# Reshaping a nanobody's interface with a PemK/MazF toxin

The target is a bacterial PemK/MazF family toxin from a type II toxin-antitoxin system.

Target sequence: MGVRPAFPATAGKKEMKRGNVVWVNLTDTFPPEMGKMRPGIIISNTDHNGILETVVIIPLSSRAPEIWPLRVRIAVGTKKPSFAIIPGLRQVSKARLHEVIGIASEETTESLFAAATAYLSD

Starting nanobody, numbered sequentially along the chain: EVQLVESGGGLVQPGGSLTLSCAASGFTFSIPRMAWYRQAPGKKRELVAGINFLGNTNYMDSVKGRFTISRDNAKNSVYLQMNSLRAEDTAVYYCAAIARDIDDPDKPEDYWGQGTLVTVSS

Structure prediction before any mutation:
């Protein structure tokens, strides 16, 4: 195989729709905040995502026991179960968002909304 | 285990058409970026077309208007429709994917198929 050109910069806009699963760069967080490059689900409103410089995400983990409402099992474009970590709900800059790797169903996003509502309420 | 398997190559006359297919397996998440490269004998491998998960595309100048890249996210498959083929399109065409490994996600990894030969000859 000859000299291999760099993988192309595919033209396009950052995806910021509610329900999109994206790689999120959290490497500069302060422990015990969730850190590292990890997947997250965008849960903020799609129209407002287009206007604001930030979105709201729920980060995912691949190895966590399900404990409702704190950790919710989801199936999103993957061979293995993923768990949404509800207490990790946070604002992130669009600059932290990388590749889109899945799209959560409406059923999944409603389930996460229910869990987040339970977590945020007394 | 990750695999990329190309198909659809063959012999075609100038002005003819071919559709190349690539099936990807073994990835944990949907593949964020896929591309077709080609390499003619004695020449460097060059990017032909790329596509991201959202369907945004990029093409080399010499194939714009003649080639169309597309993907099926449910099947993790990418296609290249090649129309108005010319002798200079003769090459081995390679499917490529760029994705992050969930266990070591800090930098994307490149994955390659074995190639499929396209010959454009009178």

Every structure and every gain or loss of binding described here is a computed prediction, untested by experiment.

## CDR1 and CDR2

The mutations F29V and P32N, both in CDR1, likely make the nanobody a far looser binder than the starting design, which is the initial template. There, binder F29 rests against target W23, P39, T78 and I101, and binder P32 against target E99 and I101. The variant has no reliable bound model. Losing an aromatic ring and a rigid proline may cost both nonpolar contact and loop shape, but the two effects cannot be separated.

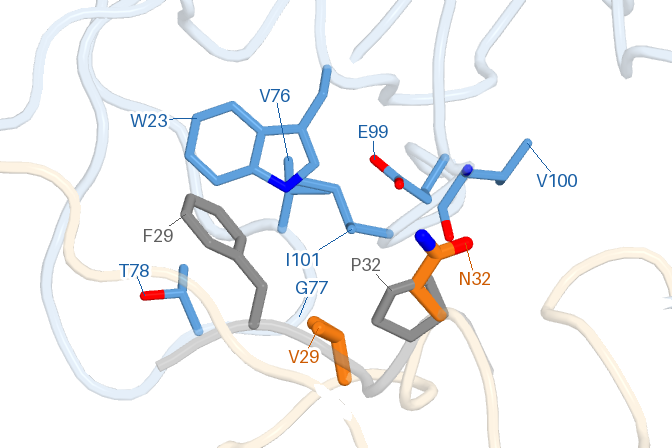
F29V and P32N, overlaid on the template's pose near target W23, T78, E99 and I101, with old side chains gray, new ones orange and target residues blue. Only one of the repeated predictions is pictured each time, with dashes for its possible hydrogen bonds; only those that persist from model to model count as bonds in the text.

For L54K in CDR2, predicted binding deteriorates sharply relative to the template. The leucine lies against target V100, whereas the lysine variant cannot be placed with confidence. A long, charged side chain is probably a poor partner for that nonpolar valine.

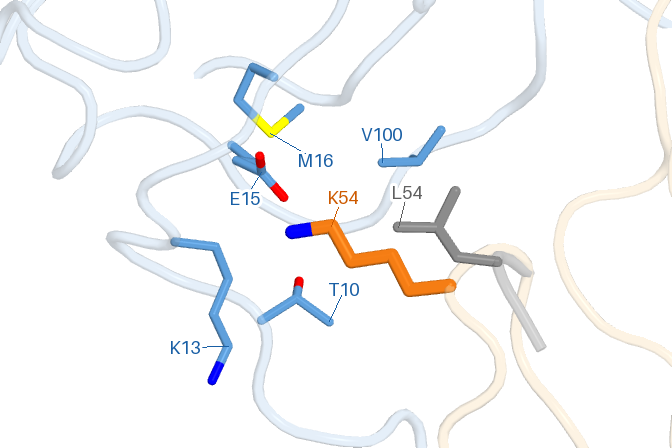
L54K beside target K13, E15, M16 and V100.

Swap in P32Y and the nanobody is predicted to end up a much weaker binder. The proline sits on target E99 and I101, and no dependable complex emerges with tyrosine. Position 32 is thus sensitive by itself, perhaps because it needs a compact residue or a constrained backbone.

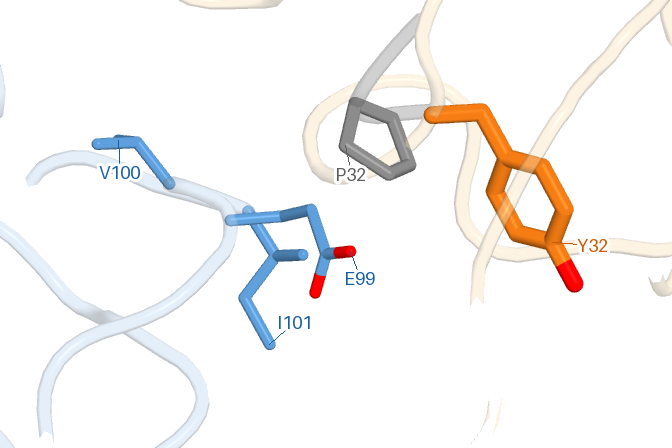
P32Y, overlaid on the template's pose near target E99, V100 and I101.

Once R33V is made in CDR1, the modelled interaction is undermined. The arginine lies along target F7, while the valine variant's placement is uncertain. A short, branched side chain may be unable to replace arginine's reach and polar tip.

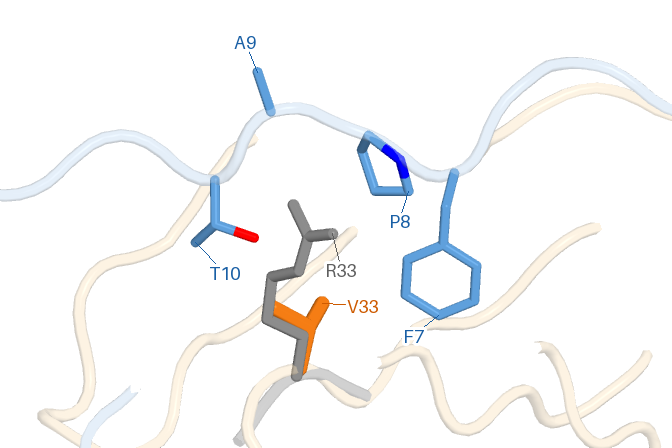
R33V, overlaid on the template's pose near target F7, P8, A9 and T10.

Where F27Y and L54H are made together, predicted affinity slips. In the template, binder F27 in CDR1 only grazes target K79, and binder L54 meets target V100. The variant gives no trustworthy contacts to compare. Histidine's polarity may suit position 54 poorly, though the added hydroxyl at position 27 could also matter.

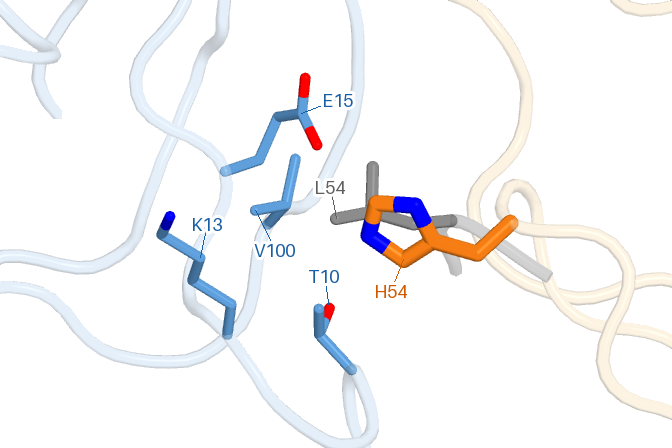
L54H beside target T10, K13, E15 and V100.

## CDR3 and its neighbors around target W23

As a result of F29L in CDR1 and R100W in CDR3, computed affinity decreases greatly. Binder F29 and R100 both touch target W23, and the arginine also contacts target M37 and forms a salt bridge with target E99. Tryptophan cannot supply that charge, and leucine lacks phenylalanine's flat ring. With no convincing bound model, either loss could be responsible.

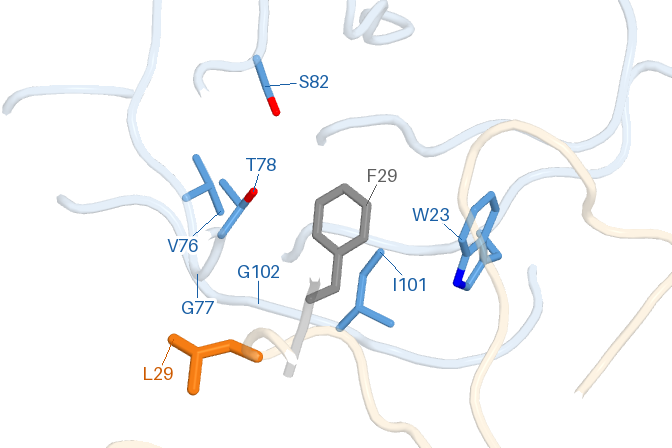
F29L, overlaid on the template's pose near target W23, T78 and I101.

R100Y and I102N, both in CDR3, likely make the nanobody a tighter binder than the template. Binder Y100 keeps the contact with target W23, trades the E99 salt bridge for a hydrogen bond, and lies against target E99 and I101. Tyrosine's ring and hydroxyl seem well matched to this partly nonpolar, partly charged patch. Binder N102 only skims the target, as the isoleucine does, but its contribution is not isolated.

The nanobody also shifts. Its D101 gains a backbone hydrogen bond with target K80, while its F29 leaves target W23 and P39 and its T28 loses a backbone bond to target K79. This variant becomes the template.

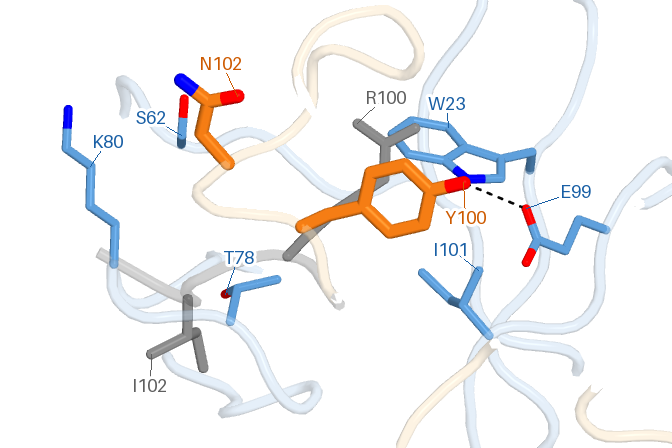
R100Y and I102N, with the old binder overlaid on the new pose, near target W23, K80, E99 and I101.

For N52S in CDR2 with D104H in CDR3, predicted binding deteriorates relative to the new template. Binder position 52 exchanges a faint contact with target A11 for one with E99, and binder position 104 loses its light touch on target W23. The pose moves, separating binder R33 from target F7 and loosening binder Y100's packing against target E99. These indirect losses may matter more than the mutated residues' own contacts.

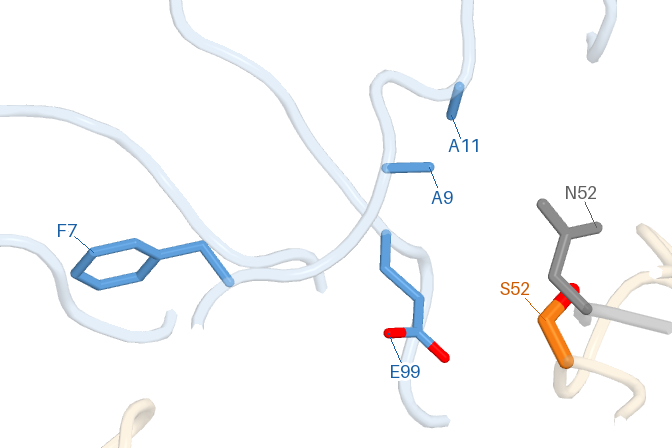
N52S near target F7, A9, A11 and E99.

Swap in P105L and the expected result is a much weaker binder. This CDR3 proline nestles against target W23 and M37, and the leucine variant has no credible placement. Since leucine is also nonpolar, the proline's shape or its restraint on the loop is probably what counts.

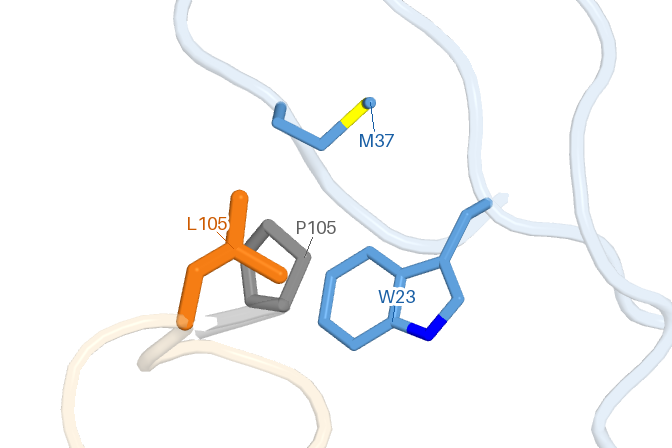
P105L beside target W23 and M37.

Once G50K in CDR2 and P105H in CDR3 are made, the predicted interaction is undermined. Binder H105 still meets target W23 and M37, while binder K50 brushes target P8, A9 and T10 instead of the glycine's neighbor, F7. Packing is lost between binder Y37 and target P5, and between binder Y100 and target E99. Histidine may imitate proline imperfectly, or the bulky lysine may disturb its surroundings.

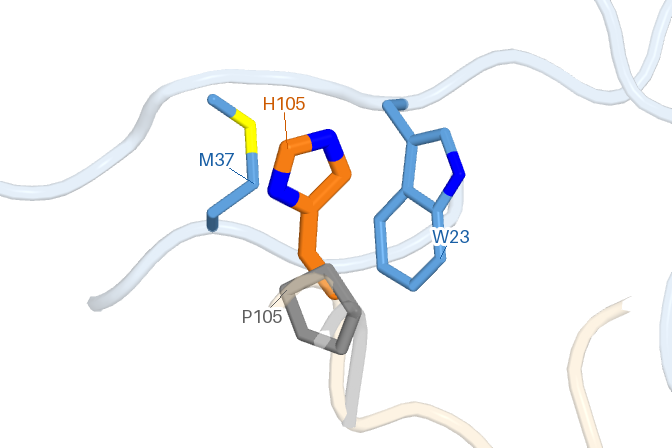
P105H beside target W23 and M37.

## The contacts at target E99, P39 and V100

Where R33V is made on the template carrying Y100 and N102, predicted affinity falls steeply. Here the arginine both contacts target F7 and forms a salt bridge with target E99. Valine touches target P5 and F7 but cannot pair with the glutamate, and the backbone bond from binder D101 to target K80 disappears too. The salt bridge, absent from the starting design, may explain why this mutation now costs more.

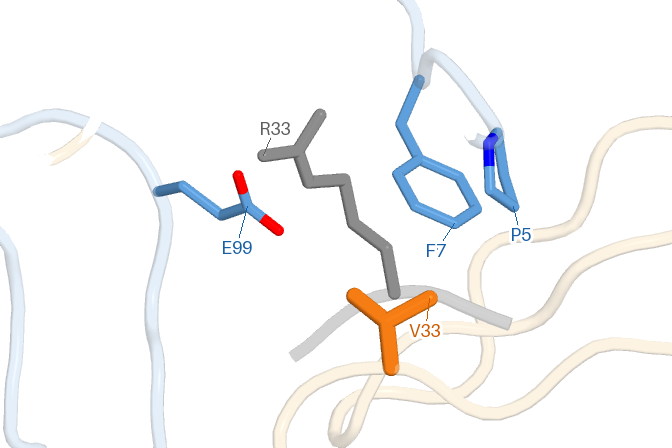
R33V among target P5, F7 and E99.

As a result of D103P in CDR3, modelled affinity decreases. The aspartate rests on target P39, whereas the proline meets target S62, T78 and S82. Meanwhile binder P105 comes away from target W23 and M37, and binder E109 loses a salt bridge with target K79. Proline probably redirects the loop, making local contacts at its neighbors' expense.

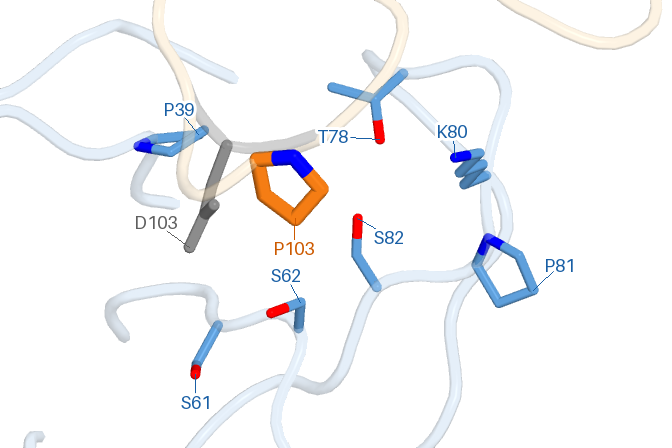
D103P near target P39, S62, T78 and S82.

L54V in CDR2 likely makes the nanobody a far tighter binder than the template. Valine contacts target V100 just as leucine does, so the local contact alone does not explain the gain. Elsewhere, binder S30 settles against target G77 and hydrogen-bonds to the backbone of target I101, and binder R33 bonds to the backbone of target P5. Some contacts go, including the salt bridge from binder E109 to target K79. A shorter side chain that stays nonpolar may let CDR1 seat more snugly. The mutation is carried into the template.

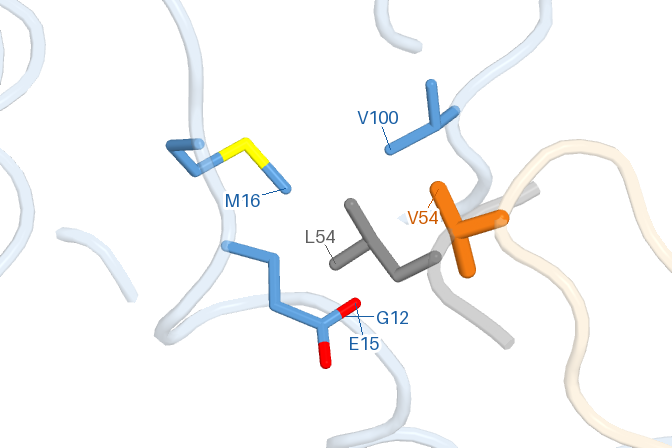
L54V beside target G12, E15, M16 and V100.

## The target's N-terminus and its loop around K79

For Y100P with D110E, both in CDR3, predicted binding deteriorates severely. In the template, binder Y100 contacts target W23, T78, E99 and I101, hydrogen-bonds to E99, and pairs its backbone with that of target K79. Binder D110 touches target M1 and forms a salt bridge with target R4. The variant cannot be positioned reliably. Proline lacks both the aromatic ring and a backbone NH, making it the likelier cause, but the longer glutamate may contribute despite keeping the charge.

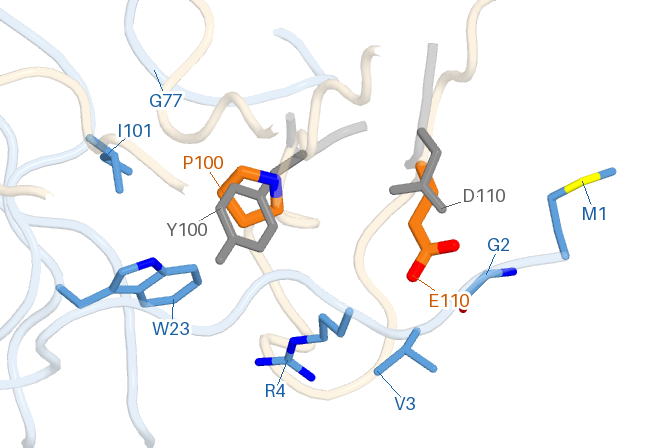
Y100P and D110E near target M1, R4, W23 and I101.

Swap in F29L and D110Y, and the nanobody ends up a far weaker binder in the prediction. Binder F29 now lies against target T78 and K79, and leucine may cover them less well. Tyrosine at binder position 110 removes the charge that pairs with target R4. No dependable complex is available, and neither mutation is tried alone, so their shares remain unknown.

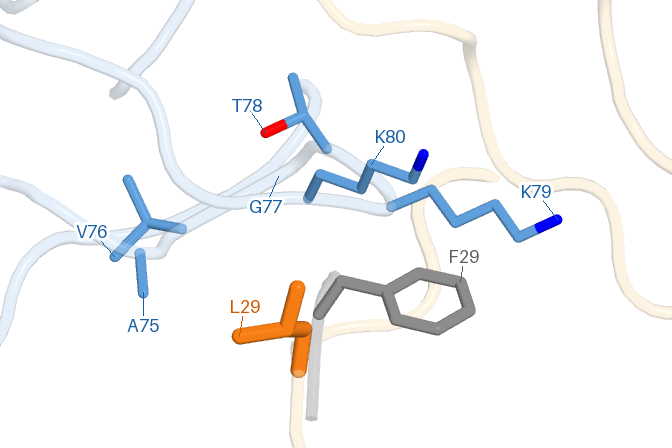
F29L beside target G77, T78, K79 and K80.

## The interface as a whole

The best design carries R100Y, I102N and L54V. It is predicted to bind far better than the starting nanobody, and its interface is modelled with confidence.

Final sequence: EVQLVESGGGLVQPGGSLTLSCAASGFTFSIPRMAWYRQAPGKKRELVAGINFVGNTNYMDSVKGRFTISRDNAKNSVYLQMNSLRAEDTAVYYCAAIAYDNDDPDKPEDYWGQGTLVTVSS

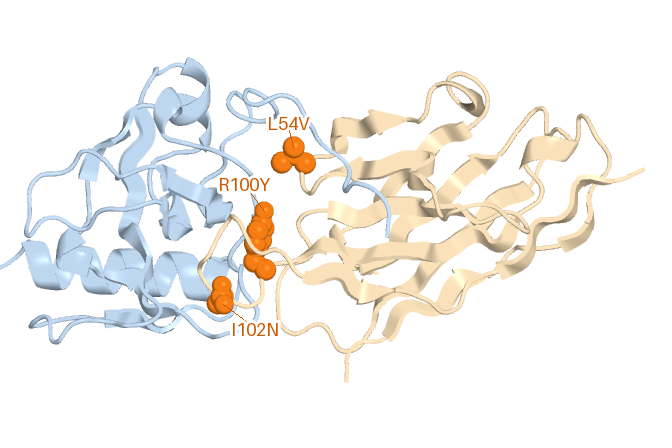
The final complex, with the target pale blue, the binder pale orange and the side chains from L54V, R100Y and I102N as orange spheres.

The predictions favor a binder that covers target W23 and the stretch from E99 to I103. On the binder, that means a small nonpolar residue at 54 against target V100, the aromatic F53 beside it, and arginine at 33 reaching target F7 and E99. Tyrosine at 100, favored in combination with N102, offers both packing and a hydrogen bond. Around this core, the model has binder F29, S30 and D101 holding the target's G77 to K80 loop, and the acidic binder D110 pairing with target R4.

The predictions disfavor lysine at binder position 54, valine at 33, proline at 103, and bulkier replacements for the prolines at 32 and 105. They also caution against shrinking F29, altering D110 or putting tryptophan or proline at 100, although that evidence comes only from paired mutations.